# Tuning a minibinder against the chaperone NapD

The starting design was an 87-residue minibinder set against the β-strands of its target, the chaperone NapD from Paracoccus pantotrophus.

Target sequence: MREPDRTPIQRRDILTGKLKQDSGGESRFLHISSAIVTARPDRAADLARHFATLPGTEVHAVQGAKIVLVLEGASVGEIRQPHGAISVMEGVFSANLVFEQILPADEREALS

Starting design: SFDKNNFTLTVKDKNGNIIERITGYKELERFARRYDVSAEQLLRTLERQGGRPLIIQIEPTKVRGRYLAIIYDENGEIVAPFLYRPQ

Backbone model:
């Protein structure tokens, strides 16, 4: 970590659960991440359809072996749980989080 | 090696319409500021692809204020997704 002063919430803080305001329950933050899943090409359409039913999960592209997702949730666990479930599904070779950010939950409530 | 001042990025909207073409670092930096994306990440993606032309498709997500940039290579294959926030 180079310059953590006055900085926004770091990715390490998300993963370690160091946020005082986010005690693992009803978070005051919104967690969002993009992900790319690599899967058997002949299973990708069915897997993508299934992923779209998971909480906080959006499918943005399906192409050959690749499925692009956006995951959102109220806590790191709400990202980690569907990510972990996807990673071990039959036909999935890998599921990688490409970008992860935390937003204040107040913005989410105001948008509804 | 990769030439930072001679590359092509084609930016498309969610419907596939070409919005703009970026052919050098100065244009890339201007685009990155306008869309609040990392010029460094885009440049590294170009470098990883050997300087070959890339396509950036921009589309909304369900989270307000967060958009997705899907990066494709010149053959139309997905390279990476990035989240961003417009200025």
């Amino acid at each position: 970590m180079r310059e953590p002063d006055r900085t926004p919430i770091q990715r390490r803080d998300i993963l370690t659960g160091k946020l005082k305001q986010d005690s693992g329950g009803e978070s005051r933050f919104l967690h969002i991440s993009s992900a790319i899943v690599t899967a058997r090409p002949d299973r990708a359409a069915d897997l993508a359809r299934h992923f779209a039913t998971l909480p906080g999960t959006e499918v943005h592209a399906v192409q050959g072996a690749k499925i692009v997702l956006v995951l959102e949730g109220a806590s790191v666990g709400e990202i980690r749980q569907p990510h972990g479930a996807i990673s071990v599904m039959e036909g999935v070779f890998s599921a990688n989080l490409v970008f992860e950010q935390i937003l204040p939950a107040d913005e989410r409530e105001a948008l509804s | 090696s990769f030439d930072k001042n001679n590359f092509t990025l084609t930016v498309k909207d969610k419907n596939g319409n070409i919005i703009e073409r970026i052919t050098g670092y100065k244009e890339l930096e201007r685009f990155a500021r306008r869309y609040d994306v990392s010029a460094e990440q885009l440049l590294r993606t170009l470098e990883r692809q050997g300087g070959r032309p890339l396509i950036i498709q921009i589309e909304p997500t369900k989270v307000r204020g967060r958009y997705l940039a899907i990066i494709y290579d010149e053959n139309g294959e997905i390279v990476a997704p990035f989240l961003y926030r417009p200025q």

A binder loop running from Glu59 to Arg66 lay across target Glu58, His60, Val70 and Glu72 and reached target Leu103. Binder Gly76 and Ile78 made backbone hydrogen bonds to target Gln63, while binder Pro81 and Leu83, on strand 5, rested along target Ile32 to Ser34. All structures and outcomes here were computed, not measured, and real binding may differ.

## Round 1: Arg66 to Ile and Ile78 to Ser

In the binder's loops, Arg66 had touched target Leu103, and Ile78 had contacted target Gln63, Lys66 and Val68. The predicted verdict on the pair was greatly reduced binding, so the start remained the baseline, the best design so far. Ile66 reached target Ile32, Leu103 and Leu111, but Ser78 only grazed its site. Lost packing at position 78 was a likely cause, though the swaps were not separated.

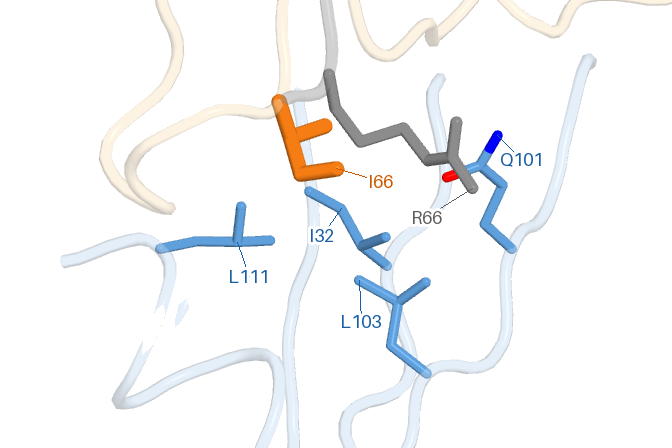
Arg66 to Ile, with the old side chain gray, the new one orange, and target Ile32, Gln101, Leu103 and Leu111 blue. Throughout, dashed lines are the polar contacts of just the one model drawn; the text counts only contacts that most of the models share.

## Round 2: Pro60 to Met

Binder loop residue Pro60 had only brushed target His60. The variant was predicted to bind better and became the baseline. Met60 made no lasting contact, but the binder shifted, bringing its Gln41 and Leu42 to target Glu100 and Phe99. Removing the rigid proline may have let the loop settle differently.

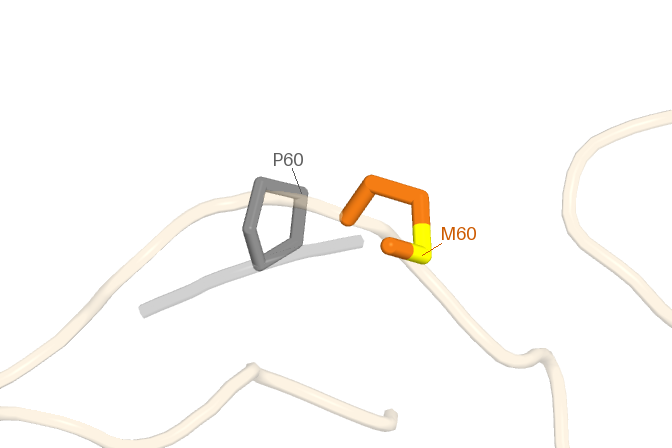
Pro60 to Met, with no target residue near enough to show.

## Round 3: Val63 to Lys

In the same binder loop, Val63 had rested on target His60 and Val70. The swap made the binder worse in the prediction and was dropped. Lys63 formed salt bridges with target Glu58 and Glu72, while binder Arg64 lost target Ile32 and Glu72. The new charge pairs may not have repaid that loss.

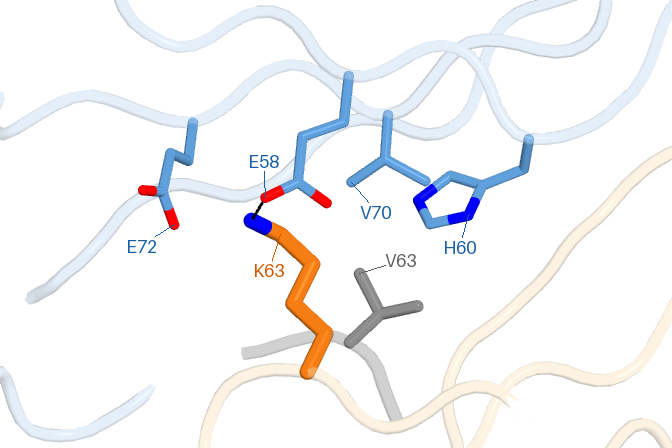
Val63 to Lys beside target Glu58, His60, Val70 and Glu72.

## Round 4: Pro81 to Met

Binder Pro81 had sat against target Ser34, Ala35 and Val68. When evaluated, the swap gave a looser predicted binder than the baseline. Met81 made a backbone hydrogen bond to target Ser34 and touched target His60 and Val68. Binder Val63 lost its packing, suggesting that the long side chain displaced the nearby loop.

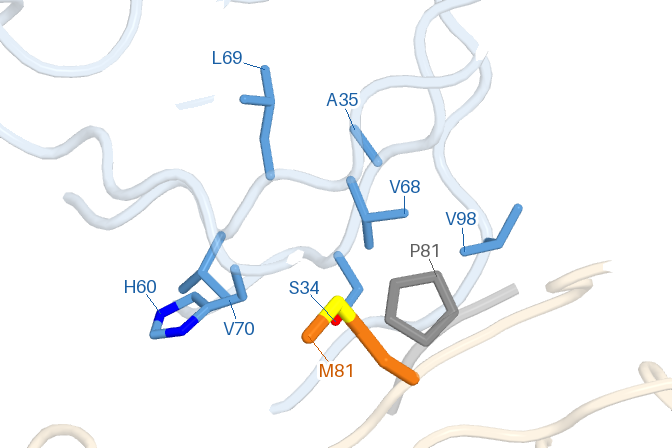
Pro81 to Met among target Ser34, Ala35, His60 and Val68.

## Round 5: Thr45 to Ile and Tyr67 to Asp

Thr45, on binder helix 2, had grazed target Phe99, and Tyr67, on binder strand 4, had grazed target Leu111. Affinity was estimated to be close to the baseline's, and neither swap was kept. Ile45 packed against target Phe99, a natural partner for a hydrophobic side chain, while Asp67 found no steady partner.

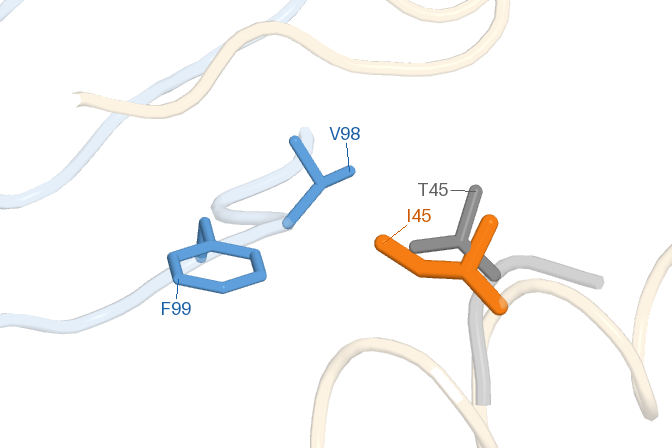
Thr45 to Ile near target Val98 and Phe99.

## Round 6: Gly76 to His

Binder loop residue Gly76 had made a backbone hydrogen bond to target Gln63. The computed verdict was essentially unchanged binding, and glycine stayed. His76 made the same bond, which probably depended little on the side chain.

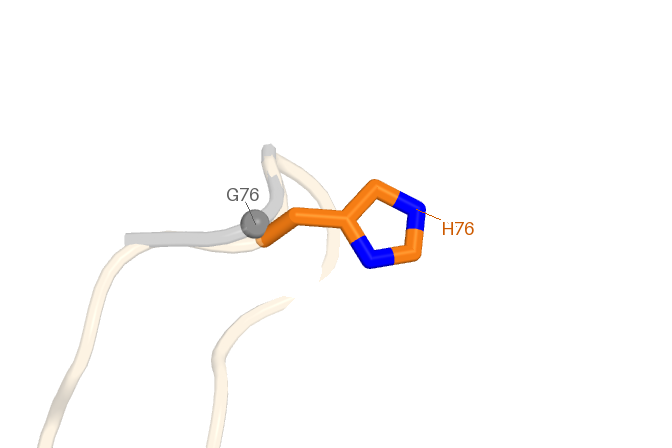
Gly76 to His, with no target residue within drawing range.

## Round 7: Pro81 to Tyr and Arg85 to Ile

Binder Pro81 had touched target Ser34, Ala35 and Val68, and binder loop residue Arg85 had formed a salt bridge with target Glu107. This variant was expected to bind far worse and was discarded. It could not be placed reliably on the target. Crowding by tyrosine or loss of the charge pair could have contributed.

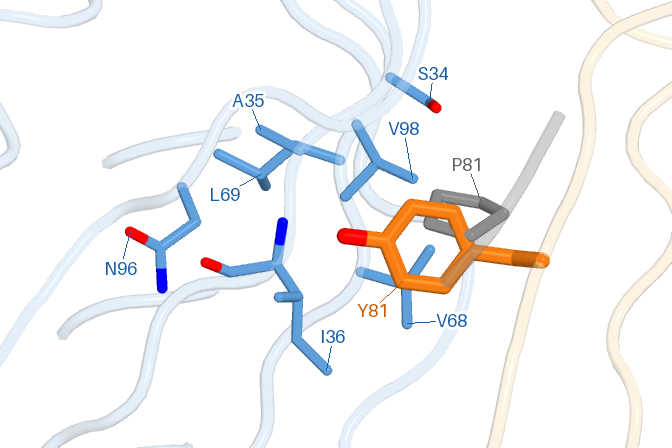
Pro81 to Tyr with target Ser34, Ile36, Val68 and Val98.

## Round 8: Ile70 to Trp

Ile70, on binder strand 4, had only skimmed target Ala61. The swap made modelled binding far worse. Trp70 pressed against target Ala61 and Val68, while binder Leu68 lost target His60 and binder Gly76 lost its bond to target Gln63. The large ring probably wedged these neighbours away.

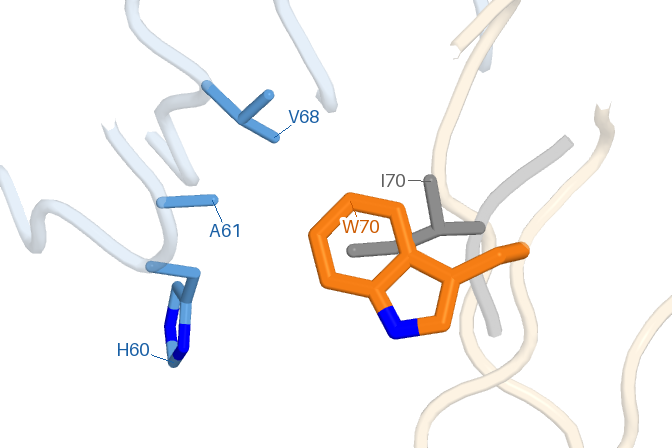
Ile70 to Trp facing target His60, Ala61 and Val68.

## Round 9: Ile78 to Lys

Binder Ile78 had nestled among target Ile36, Gln63, Lys66 and Val68. On evaluation, this was a far looser predicted binder than the baseline. Lys78 hydrogen-bonded to target Gln63 but kept only the packing with target Val68, and binder Gly76 lost its backbone bond. Together with the earlier serine, this suggested a site suited to a hydrophobic side chain.

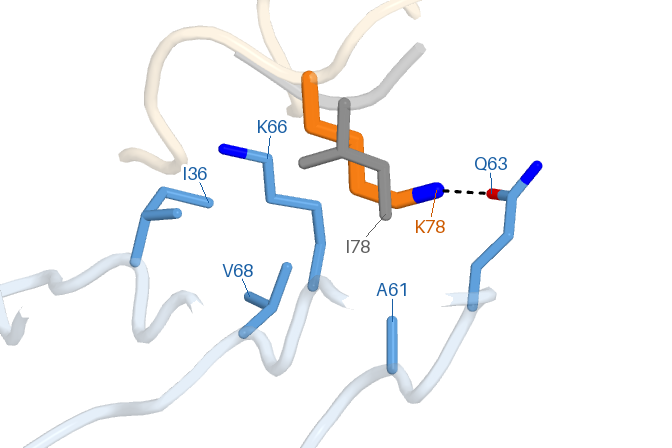
Ile78 to Lys among target Ile36, Gln63, Lys66 and Val68.

## Round 10: Val79 to Ile

Val79, on binder strand 5, had lightly touched target Ile36. The variant's estimated affinity was near that of the baseline, which stood. Ile79 made the same faint contact, so the extra carbon apparently added little.

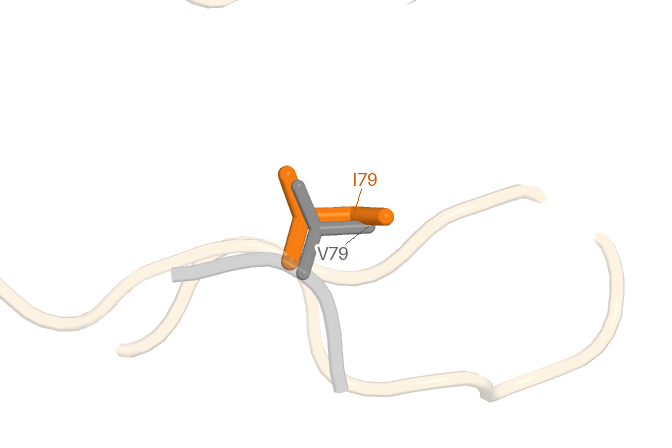
Val79 to Ile, with no target residue close enough to appear.

## Round 11: Lys62 to Ile and Arg66 to His

In the binder loop, Lys62 had brushed target Leu111 and Ser112, while Arg66 had touched target Leu103 and paired with target Glu107. The predicted verdict was reduced binding. Ile62 held no steady contact, and His66 kept the packing without the salt bridge. That loss may have mattered, but neither swap was tested alone.

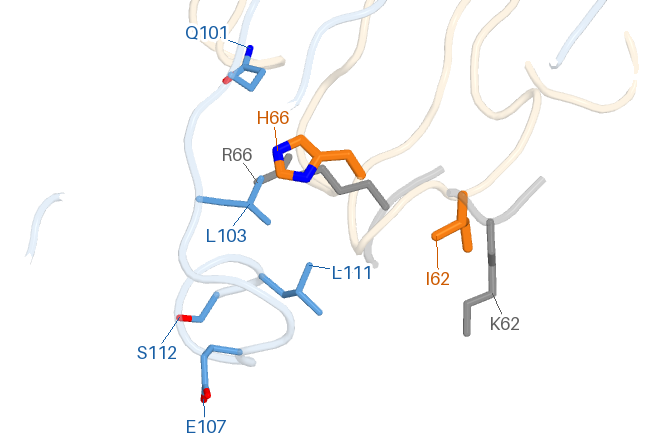
Arg66 to His and Lys62 to Ile near target Leu103, Glu107, Leu111 and Ser112.

## Round 12: Val37 to Asn

Binder loop residue Val37 had made no stable target contact. The variant was computed to bind far worse. Asn37 made none either, but the binder moved, and its Gln41 and Leu42 left target Phe99. The effect seemed indirect, perhaps because the polar residue changed how the loop positioned helix 2.

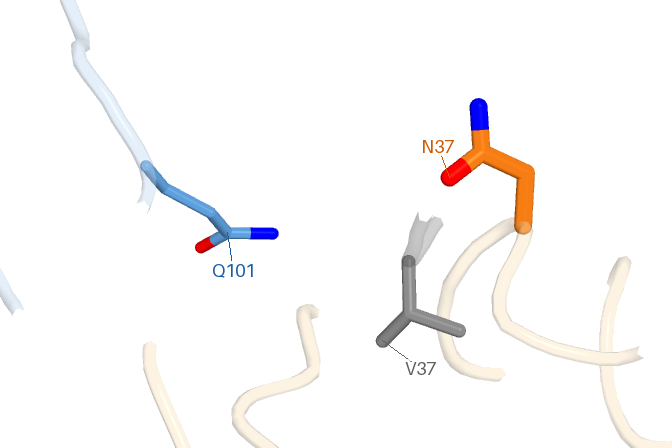
Val37 to Asn near target Gln101.

## Round 13: Tyr67 to Asp

Binder Tyr67, which had just reached target Leu111, was now swapped alone. The change made predicted binding slightly worse and was not kept. Asp67 again had no steady partner, and binder Val63 and Arg64 lost some packing. Aspartate may have unsettled the strand, a small cost that Ile45 perhaps offset in round 5.

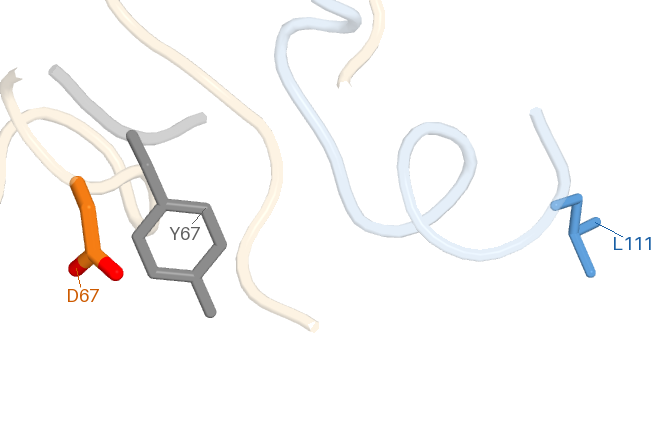
Tyr67 to Asp beside target Leu111.

## Round 14: Val63 to Lys and Pro81 to His

Binder Val63 had contacted target His60 and Val70, and binder Pro81 had contacted target Ser34, Ala35 and Val68. Evaluated together, the swaps gave a tighter predicted binder, which became the baseline.

Lys63 again paired with target Glu58 and Glu72. His81 made a backbone hydrogen bond to target Ser34, bonded to the backbone of target Ala35 and Leu69, and packed against target Ser34, Ile36 and Val68. Since Lys63 alone had fared worse, the change at position 81 evidently mattered, though His81 was never tried without Lys63.

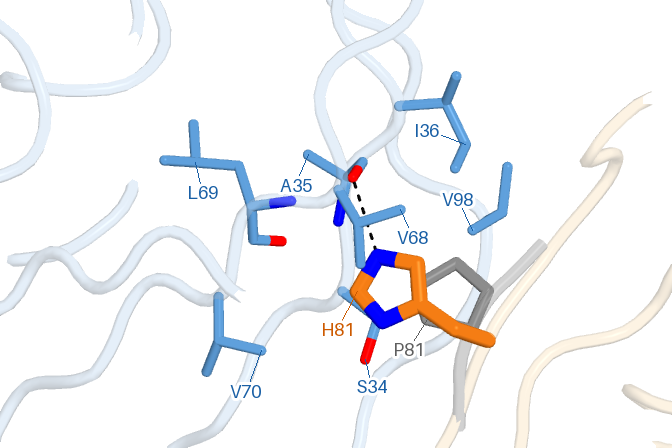
Pro81 to His, with the old binder overlaid on the new pose, near target Ser34, Ala35, Val68 and Leu69.

## Round 15: His81 to Ala

Binder His81 had bonded to target Ser34, Ala35 and Leu69 and touched target Ile36 and Val68. Affinity was estimated to be about that of the baseline, and histidine stayed. Ala81 kept only the backbone bond to target Ser34, suggesting that backbone fit mattered more than the ring. That bond was no guarantee, since Met81 had also made it in a design with Val63.

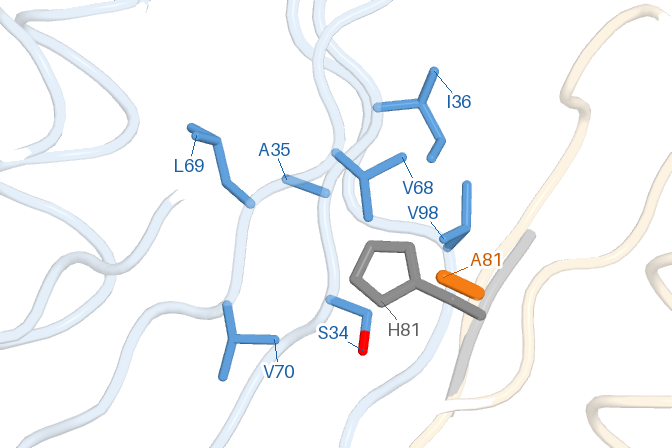
His81 to Ala beside target Ser34, Ala35, Ile36 and Val68.

## Round 16: Leu68 to Ser

Leu68, on binder strand 4, had leaned on target His60. The predicted verdict was improved binding, and the swap was kept. Ser68 hydrogen-bonded to that histidine, which may have suited a small polar partner better. Binder Lys63 also gained packing against target Glu72, and binder His81 traded its bonds to target Ala35 and Leu69 for another to target Ser34.

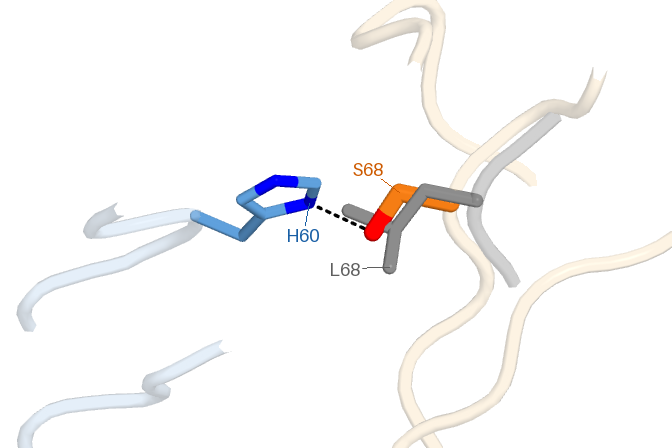
Leu68 to Ser facing target His60.

## The design with Met60, Lys63, Ser68 and His81

The best design carried Pro60 to Met, Val63 to Lys, Leu68 to Ser and Pro81 to His. It was predicted to bind far better than the start, with a confidently modelled interface.

Final design: SFDKNNFTLTVKDKNGNIIERITGYKELERFARRYDVSAEQLLRTLERQGGRPLIIQIEMTKKRGRYSAIIYDENGEIVAHFLYRPQ

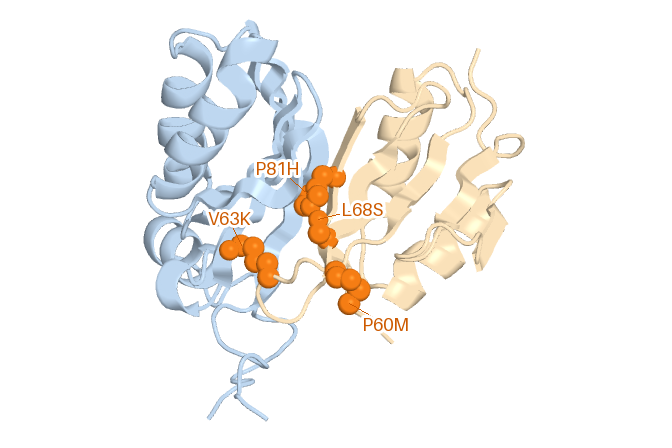
The final complex, with the target pale blue, the binder pale orange and side chains changed from the start as orange spheres.

## What NapD wanted from a binder

The predictions favored a hydrophobic side chain at binder position 78, against target Ile36 and Val68, and a small hydrogen-bonding one at binder position 68, facing target His60. Binder Lys63 suited the acidic target pair Glu58 and Glu72 when binder position 81 held histidine or alanine, with a backbone bond to target Ser34. Methionine was favored over proline at binder position 60, in a pose that set binder Gln41 and Leu42 against target Phe99.

The predictions disfavored lysine at binder position 78, tryptophan at 70, methionine at 81, asparagine at 37 and, slightly, aspartate at 67. Serine at 78, tyrosine at 81 and replacement of binder Lys62, Arg66 or Arg85 were suspect too, but appeared only in paired swaps. Long or bulky side chains that added contacts at their neighbours' expense tended to weaken predicted binding.